Interviewer: A tryptophan sits in a loop at this site on our target, an MmcQ/YjbR family DNA-binding protein from Bacteroidota.

The target sequence is: MAGLTIIEAETCFSKNDLVINHSTILSLFLNLYQMDIETFRDYCLSLPGTTEGMKWDHLCFMIEEKIFVILAIDDGNRFSTKCSPEEFDELTARDGIKQAYHLAKRQWVQIENLDVLNDIELKKRVATSRALVLSKLPKKIQAKYV

The starting antibody Fv is: VH: QVQLQESGPGLVKPSETLSLTCTVSGFSSSYYSDHWVRQAPGKGLEWLGVIFDSGRTYYNTPFTSRLTISVDTSKNQFSLKLSSVTAADTAVYYCARLDDDGSAHWGQGTLVTVSS VL: EIVLTQSPDFQSVTPKEKVTITCRASQSVIFMLHWYQQKPDQSPKLLIKHASELESGIPSRFSGSGSGTDFTLTINSLEAEDAATYYCQQRFSGTKTFGQGTKLEIK

Backbone model:
Amino acid sequence: MAGLTIIEAETCFSKNDLVINHSTILSLFLNLYQMDIETFRDYCLSLPGTTEGMKWDHLCFMIEEKIFVILAIDDGNRFSTKCSPEEFDELTARDGIKQAYHLAKRQWVQIENLDVLNDIELKKRVATSRALVLSKLPKKIQAKYV
Amino acid sequence: QVQLQESGPGLVKPSETLSLTCTVSGFSSSYYSDHWVRQAPGKGLEWLGVIFDSGRTYYNTPFTSRLTISVDTSKNQFSLKLSSVTAADTAVYYCARLDDDGSAHWGQGTLVTVSS
Amino acid sequence: EIVLTQSPDFQSVTPKEKVTITCRASQSVIFMLHWYQQKPDQSPKLLIKHASELESGIPSRFSGSGSGTDFTLTINSLEAEDAATYYCQQRFSGTKTFGQGTKLEIK
Repeated sequence: MAGLTIIEAETCFSKNDLVINHSTILSLFLNLYQMDIETFRDYCLSLPGTTEGMKWDHLCFMIEEKIFVILAIDDGNRFSTKCSPEEFDELTARDGIKQAYHLAKRQWVQIENLDVLNDIELKKRVATSRALVLSKLPKKIQAKYV
Repeated sequence: QVQLQESGPGLVKPSETLSLTCTVSGFSSSYYSDHWVRQAPGKGLEWLGVIFDSGRTYYNTPFTSRLTISVDTSKNQFSLKLSSVTAADTAVYYCARLDDDGSAHWGQGTLVTVSS
Repeated sequence: EIVLTQSPDFQSVTPKEKVTITCRASQSVIFMLHWYQQKPDQSPKLLIKHASELESGIPSRFSGSGSGTDFTLTINSLEAEDAATYYCQQRFSGTKTFGQGTKLEIK
């Protein structure tokens, strides 16, 4: 339980207040939970306009029919997200992250499983990937998601 | 048409290594996984293991110490080695490839008998 | 290991009847559950992938349903050639598993 880090008393800084004013117990639960597949899937689907489907026997999440996450459930929950070229070298220098197999060079990374990144960072990768995919669509389409 | 064909000895002595090769033809996708499955006479299907096109492998728990699956992409082949075999390893051995839409392509199977 | 338990183990059925076979997983596999048919001395043949998606070339009398832990294969109007053993398979974990099989015979 290391972390209890409940300590992460930071978890008490909330904006919405997020005053988790009550909860050592809530903080403990948040610190103990690793991202699982159902939570990951729910997060992806929570992003506006996201649909899911199977491609390559993997679970894919799409916006406007363009994939922004590929989740290989049957391969250890390895997943792939688009990244900017500027962040590619920094990302792939980390353990558990490398160039995505079969995907555009220096534009997609694969992350070995759902535990490689903490929840905040993992959600950031997903949201960034979606934003990058959207940025390549016609402006009228992009406006649907402001 | 995708075709898979198993090849290898049909008779293996106890304590030796069972070795099979699967040759794949007619397949054009670069995204796939390659599986070995066996079926003892009169019994159900038993999944042995998989090798993904990335080289990553997963083995069924009882076989982790005896099983190796490998690939030779230049020949469109993948192979099974099962060491220290006993009569309990007598079975029909199937190779299979899962393609990029989740369809499964099976070889016709080869009987391997473990007997002295 | 994810254990798949099929029911029934065996069923004797009359042509044209509706047949259901169930598969229960020991933990959720979401929809990564597939159905195979195997006739004597033949390789398994994929019928249904991803719980409910009919494989190309498979007759529409076959259908699959379910998610999570409980899945069903349905044959809506049994034909004589449907006499076979049926297996469910999960592809959720890195280690795949099959159910124990359900044998259908024609009365």

Designer: Every structure and outcome here is predicted, and none is measured. Numbering runs sequentially along each chain. Binder residues carry VH or VL; the rest belong to the target. Each mutant is compared with the reference, the best design so far.

Interviewer: True or false: VL R91T, in CDR-L3, would boost affinity.

Designer: False; predicted affinity goes down. The arginine forms a salt bridge with D57, which short, neutral threonine cannot replace. That is a plausible cause, though the mutant's pose is uncertain.

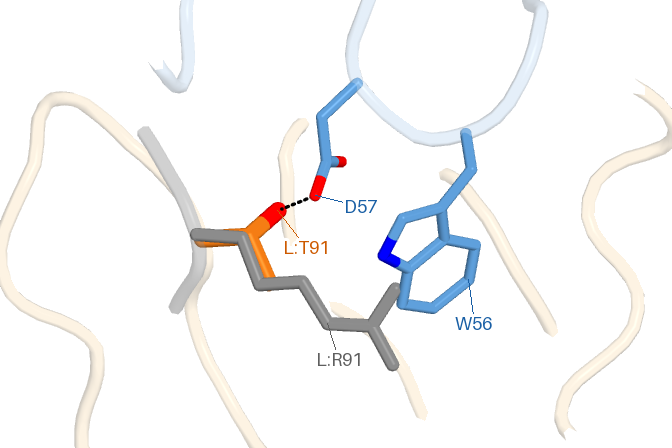
VL R91T beside W56 and D57, with the old side chain gray, the new one orange and target residues blue. In every panel, a dashed line is a polar contact in that particular model; the text counts only contacts that most of the models share.

Interviewer: Is VL S28Q, in CDR-L1, likely to gain or lose affinity?

Designer: It is predicted to lose a great deal. The serine only grazes E38, and the mutant cannot be placed reliably, so the contacts leave this unexplained.

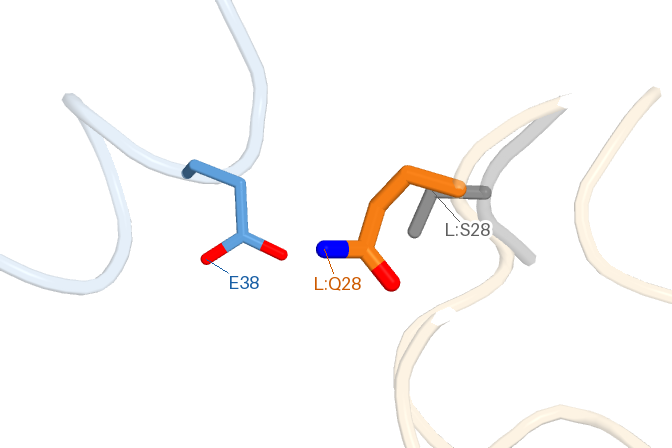
VL S28Q beside target E38.

Interviewer: Do VH Y31R, S54M and Y58F together improve, impair or maintain binding?

Designer: They are expected to impair it. In CDR-H1, VH Y31 rests against W56, H58 and H102. In CDR-H2, VH S54 meets Y101, while VH Y58 hydrogen-bonds to D75 and the G76 backbone. Losing that tyrosine's hydroxyl could matter, but the pose is unresolved and no substitution can be singled out.

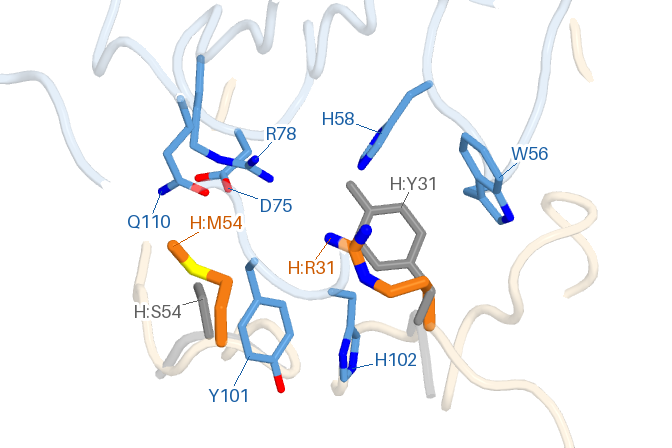
VH Y31R and S54M among target residues including W56, H58, Y101 and H102.

Interviewer: True or false: VL K96W, in CDR-L3, would raise affinity.

Designer: False; computed affinity falls. The lysine hydrogen-bonds to the D74 backbone, whereas tryptophan finds no lasting contact. VH L98 gains contact with D57, but backbone hydrogen bonds from VH D53 to Y101 and VH D100 to D57 disappear, probably adding to the cost.

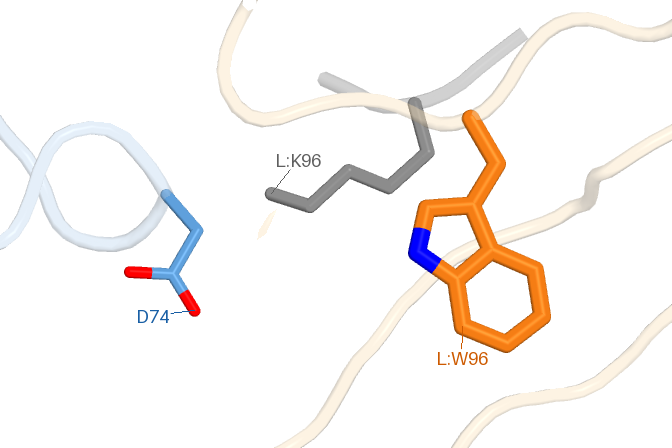
VL K96W beside target D74.

Interviewer: Would VH D99Y, in CDR-H3, gain or lose affinity?

Designer: It is predicted to lose affinity. The aspartate only brushes D57, and the mutant has no dependable pose, so the reason is unclear.

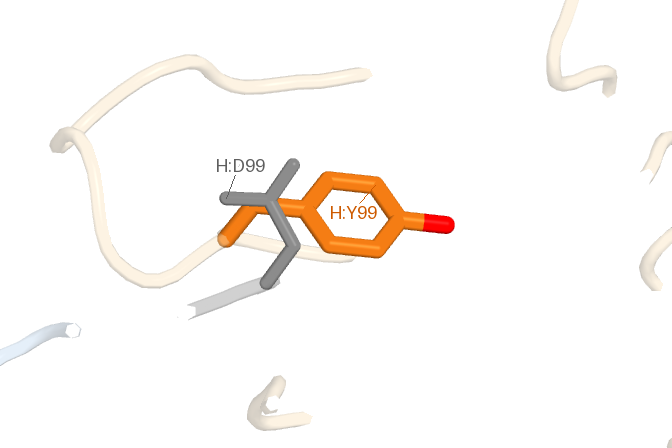
VH D99Y, with no target residue near enough to show.

Interviewer: What is your estimate for VH F52Y and D100E combined with VL V29I?

Designer: Predicted binding improves, and all three enter the reference. In CDR-H2, VH F52 lies against D74 and D75; tyrosine keeps the D75 contact and hydrogen-bonds to D74's side chain and backbone. In CDR-H3, VH D100 makes backbone hydrogen bonds with W56 and D57; the longer glutamate keeps the W56 bond and reaches K55 for a salt bridge. VL position 29 has no steady contact either way, though VL S28 gains a hydrogen bond to E38. The new polar contacts plausibly help, but the credit belongs to the set.

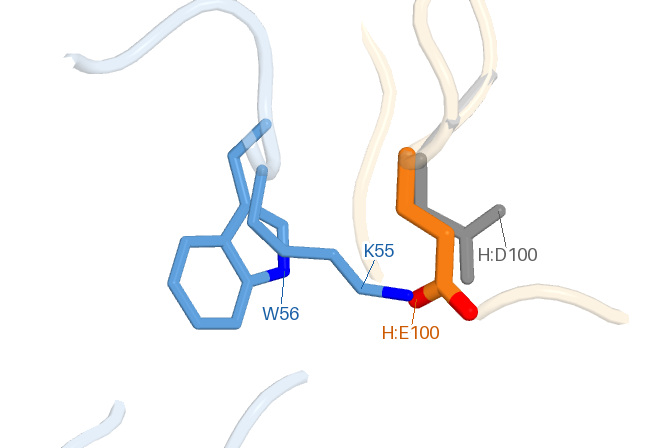
VH D100E beside K55 and W56, with the old binder laid onto the new pose.

Interviewer: True or false: VH E100Y would boost affinity.

Designer: False; modelled affinity drops sharply. Tyrosine leans on W56 but gives up the K55 salt bridge and the W56 backbone bond. Ring packing seems a poor exchange for those.

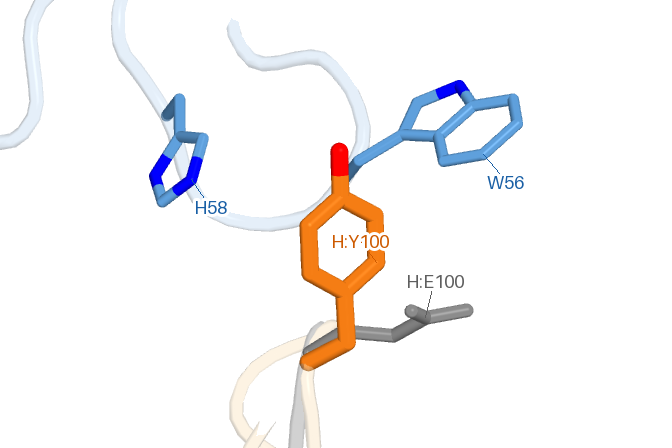
VH E100Y beside W56 and H58, with the old binder laid onto the new pose.

Interviewer: Assess VL F92S, in CDR-L3: a gain or a loss?

Designer: A predicted gain in affinity, making this the reference. Phenylalanine sits against I37 and I73 and shares a backbone hydrogen bond with D74. Serine hardly reaches I73, and VH D53 loses its backbone bond to Y101. These losses do not explain the improvement.

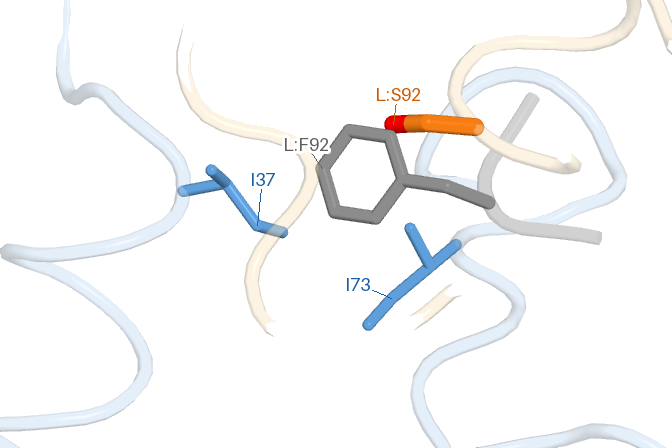
VL F92S beside target I37 and I73.

Interviewer: Does VL R91Y improve, impair or maintain binding?

Designer: It is expected to impair binding severely. No trustworthy pose emerges, but tyrosine, like threonine, removes the charge that pairs with D57. With small and large neutral replacements both faring worse, that charge probably matters.

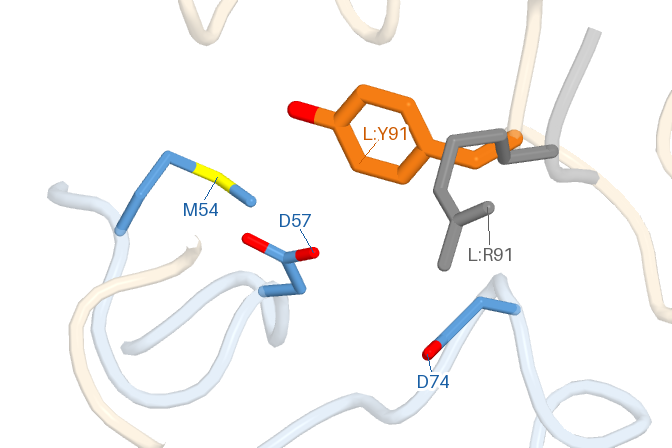
VL R91Y with target M54, D57 and D74.

Interviewer: True or false: VH A104M, in CDR-H3, would increase affinity.

Designer: True; predicted affinity goes up, and methionine joins the reference. Neither side chain consistently touches the target. Elsewhere, VH D53 regains its Y101 backbone bond, VH L98 settles against D57 and VH E100 against K55, while VL I30 leaves I37. The effect may be indirect, through the loop's shape.

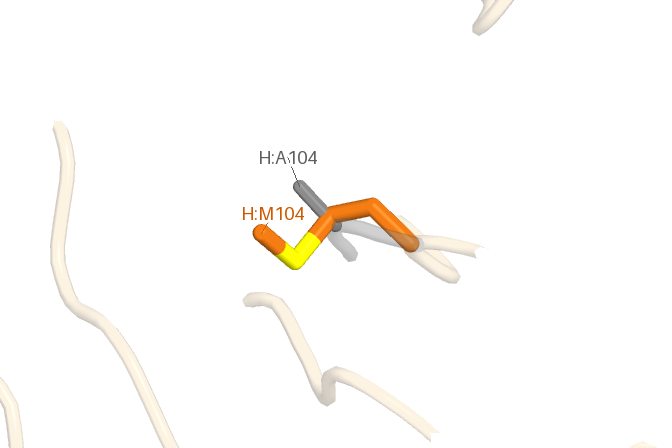
VH A104M, with no target residue close enough to draw.

Interviewer: Would VH Y31R on its own gain or lose affinity?

Designer: Likely neither; computed affinity roughly holds, and the reference keeps tyrosine. That residue contacts W56 and hydrogen-bonds to its backbone, whereas arginine lies along W56, Y101 and H102. VH R56 and VH Y58 gain contacts with R78, but VH R56 loses a salt bridge to E112, so the changes may cancel. This hints that the earlier triple mutant's loss involves its other substitutions, although the reference differs.

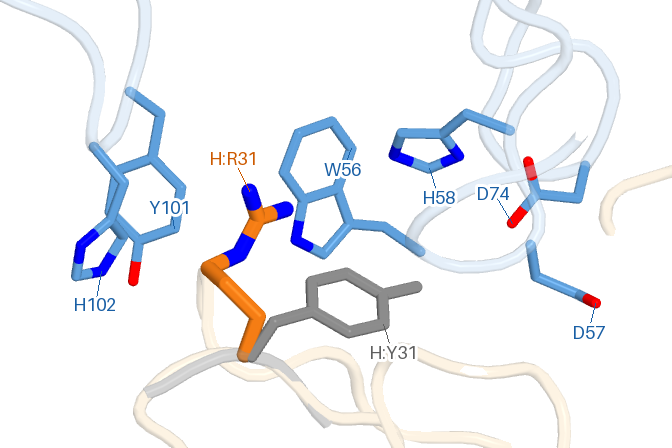
VH Y31R among target residues including W56, Y101 and H102.

Interviewer: How do you estimate VH Y52R affects binding?

Designer: It impairs predicted binding. Arginine trades tyrosine's hydrogen bonds to D74 for salt bridges with D74 and D75, and VL K96 swaps its D74 backbone bond for a salt bridge. The links from VH R56 to E112 and VH Y58 to G76 vanish. Matching this acidic loop's charge apparently cannot make up for disturbing the existing network.

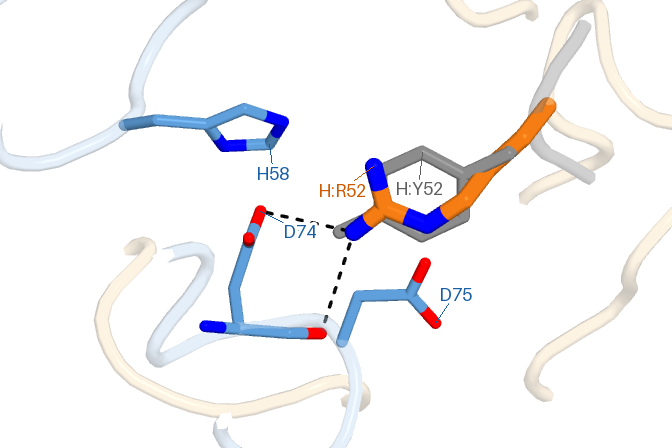
VH Y52R with target H58, D74 and D75.

Interviewer: True or false: VH L98F, in CDR-H3, would strengthen binding.

Designer: False; modelled binding weakens. Leucine touches D57, and the larger ring reaches W56 too, while VL I30 regains I37. However, VH E100 and VH D101 lose their salt bridges to K55, which probably outweighs the added packing.

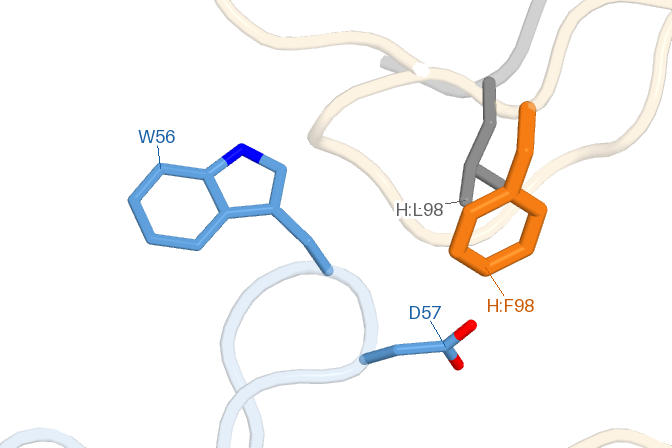
VH L98F beside target W56 and D57.

Interviewer: Is VH Y52V likely to gain or lose affinity?

Designer: It is expected to lose affinity. Valine still touches D75 but lacks the hydroxyl to bond with D74, and VL K96 loses its hold on that backbone too. VH S54 trades Y101 for a hydrogen bond to D75, and VL I30 meets I37. As with arginine, the lost hydrogen bonds to D74 are a likely cause.

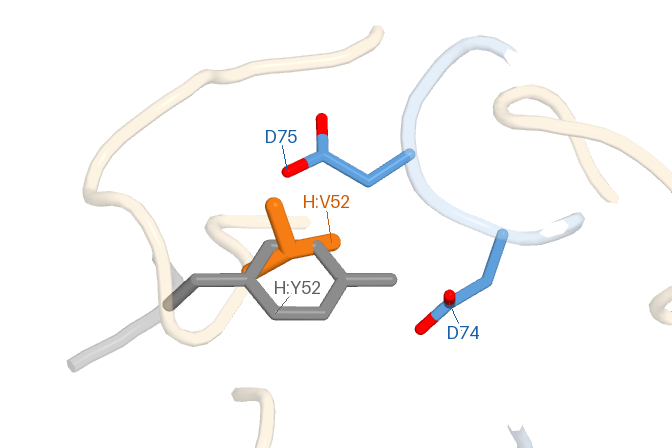
VH Y52V beside target D74 and D75.

Interviewer: Which design is best overall?

Designer: The one carrying VH F52Y, D100E and A104M with VL V29I and F92S. It is predicted to bind far better than the starting antibody, with a confidently modelled interface.

Its sequence is: VH: QVQLQESGPGLVKPSETLSLTCTVSGFSSSYYSDHWVRQAPGKGLEWLGVIYDSGRTYYNTPFTSRLTISVDTSKNQFSLKLSSVTAADTAVYYCARLDEDGSMHWGQGTLVTVSS VL: EIVLTQSPDFQSVTPKEKVTITCRASQSIIFMLHWYQQKPDQSPKLLIKHASELESGIPSRFSGSGSGTDFTLTINSLEAEDAATYYCQQRSSGTKTFGQGTKLEIK

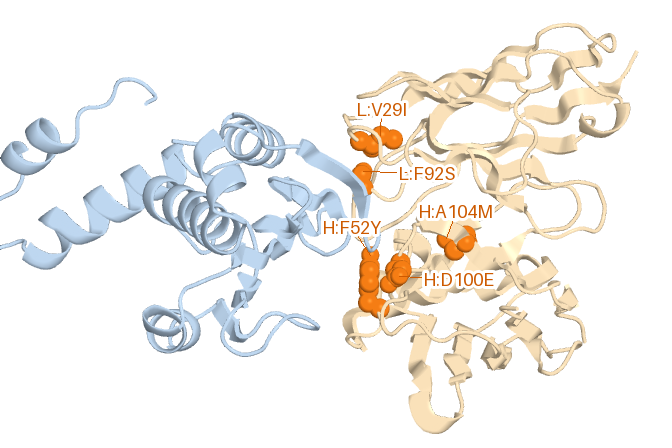
The final complex, with the target pale blue, the binder pale orange and side chains that differ from the start as orange spheres.

Interviewer: What does this target want from a binder?

Designer: The predictions favor well-placed charges: arginine at VL 91 for D57, and acidic side chains at VH 100 and 101 for K55. Along the loop from D74 to G76, they favor hydrogen-bonding tyrosines at VH 52 and 58 and lysine at VL 96, with VH R56 bridging D75 and E112. Around these, VH Y31 covers W56, VH D53 engages Y101 and H102, and VL F31, VL M32 and VL H50 gather around M54. Serine at VL 92 and methionine at VH 104 are preferred for less obvious reasons.

The predictions discourage glutamine at VL 28, arginine or valine at VH 52, and the aromatic replacements tried at VL 91 and 96 and VH 98 to 100. Avoid adding bulk at the expense of the polar contacts with K55, D57 and D74.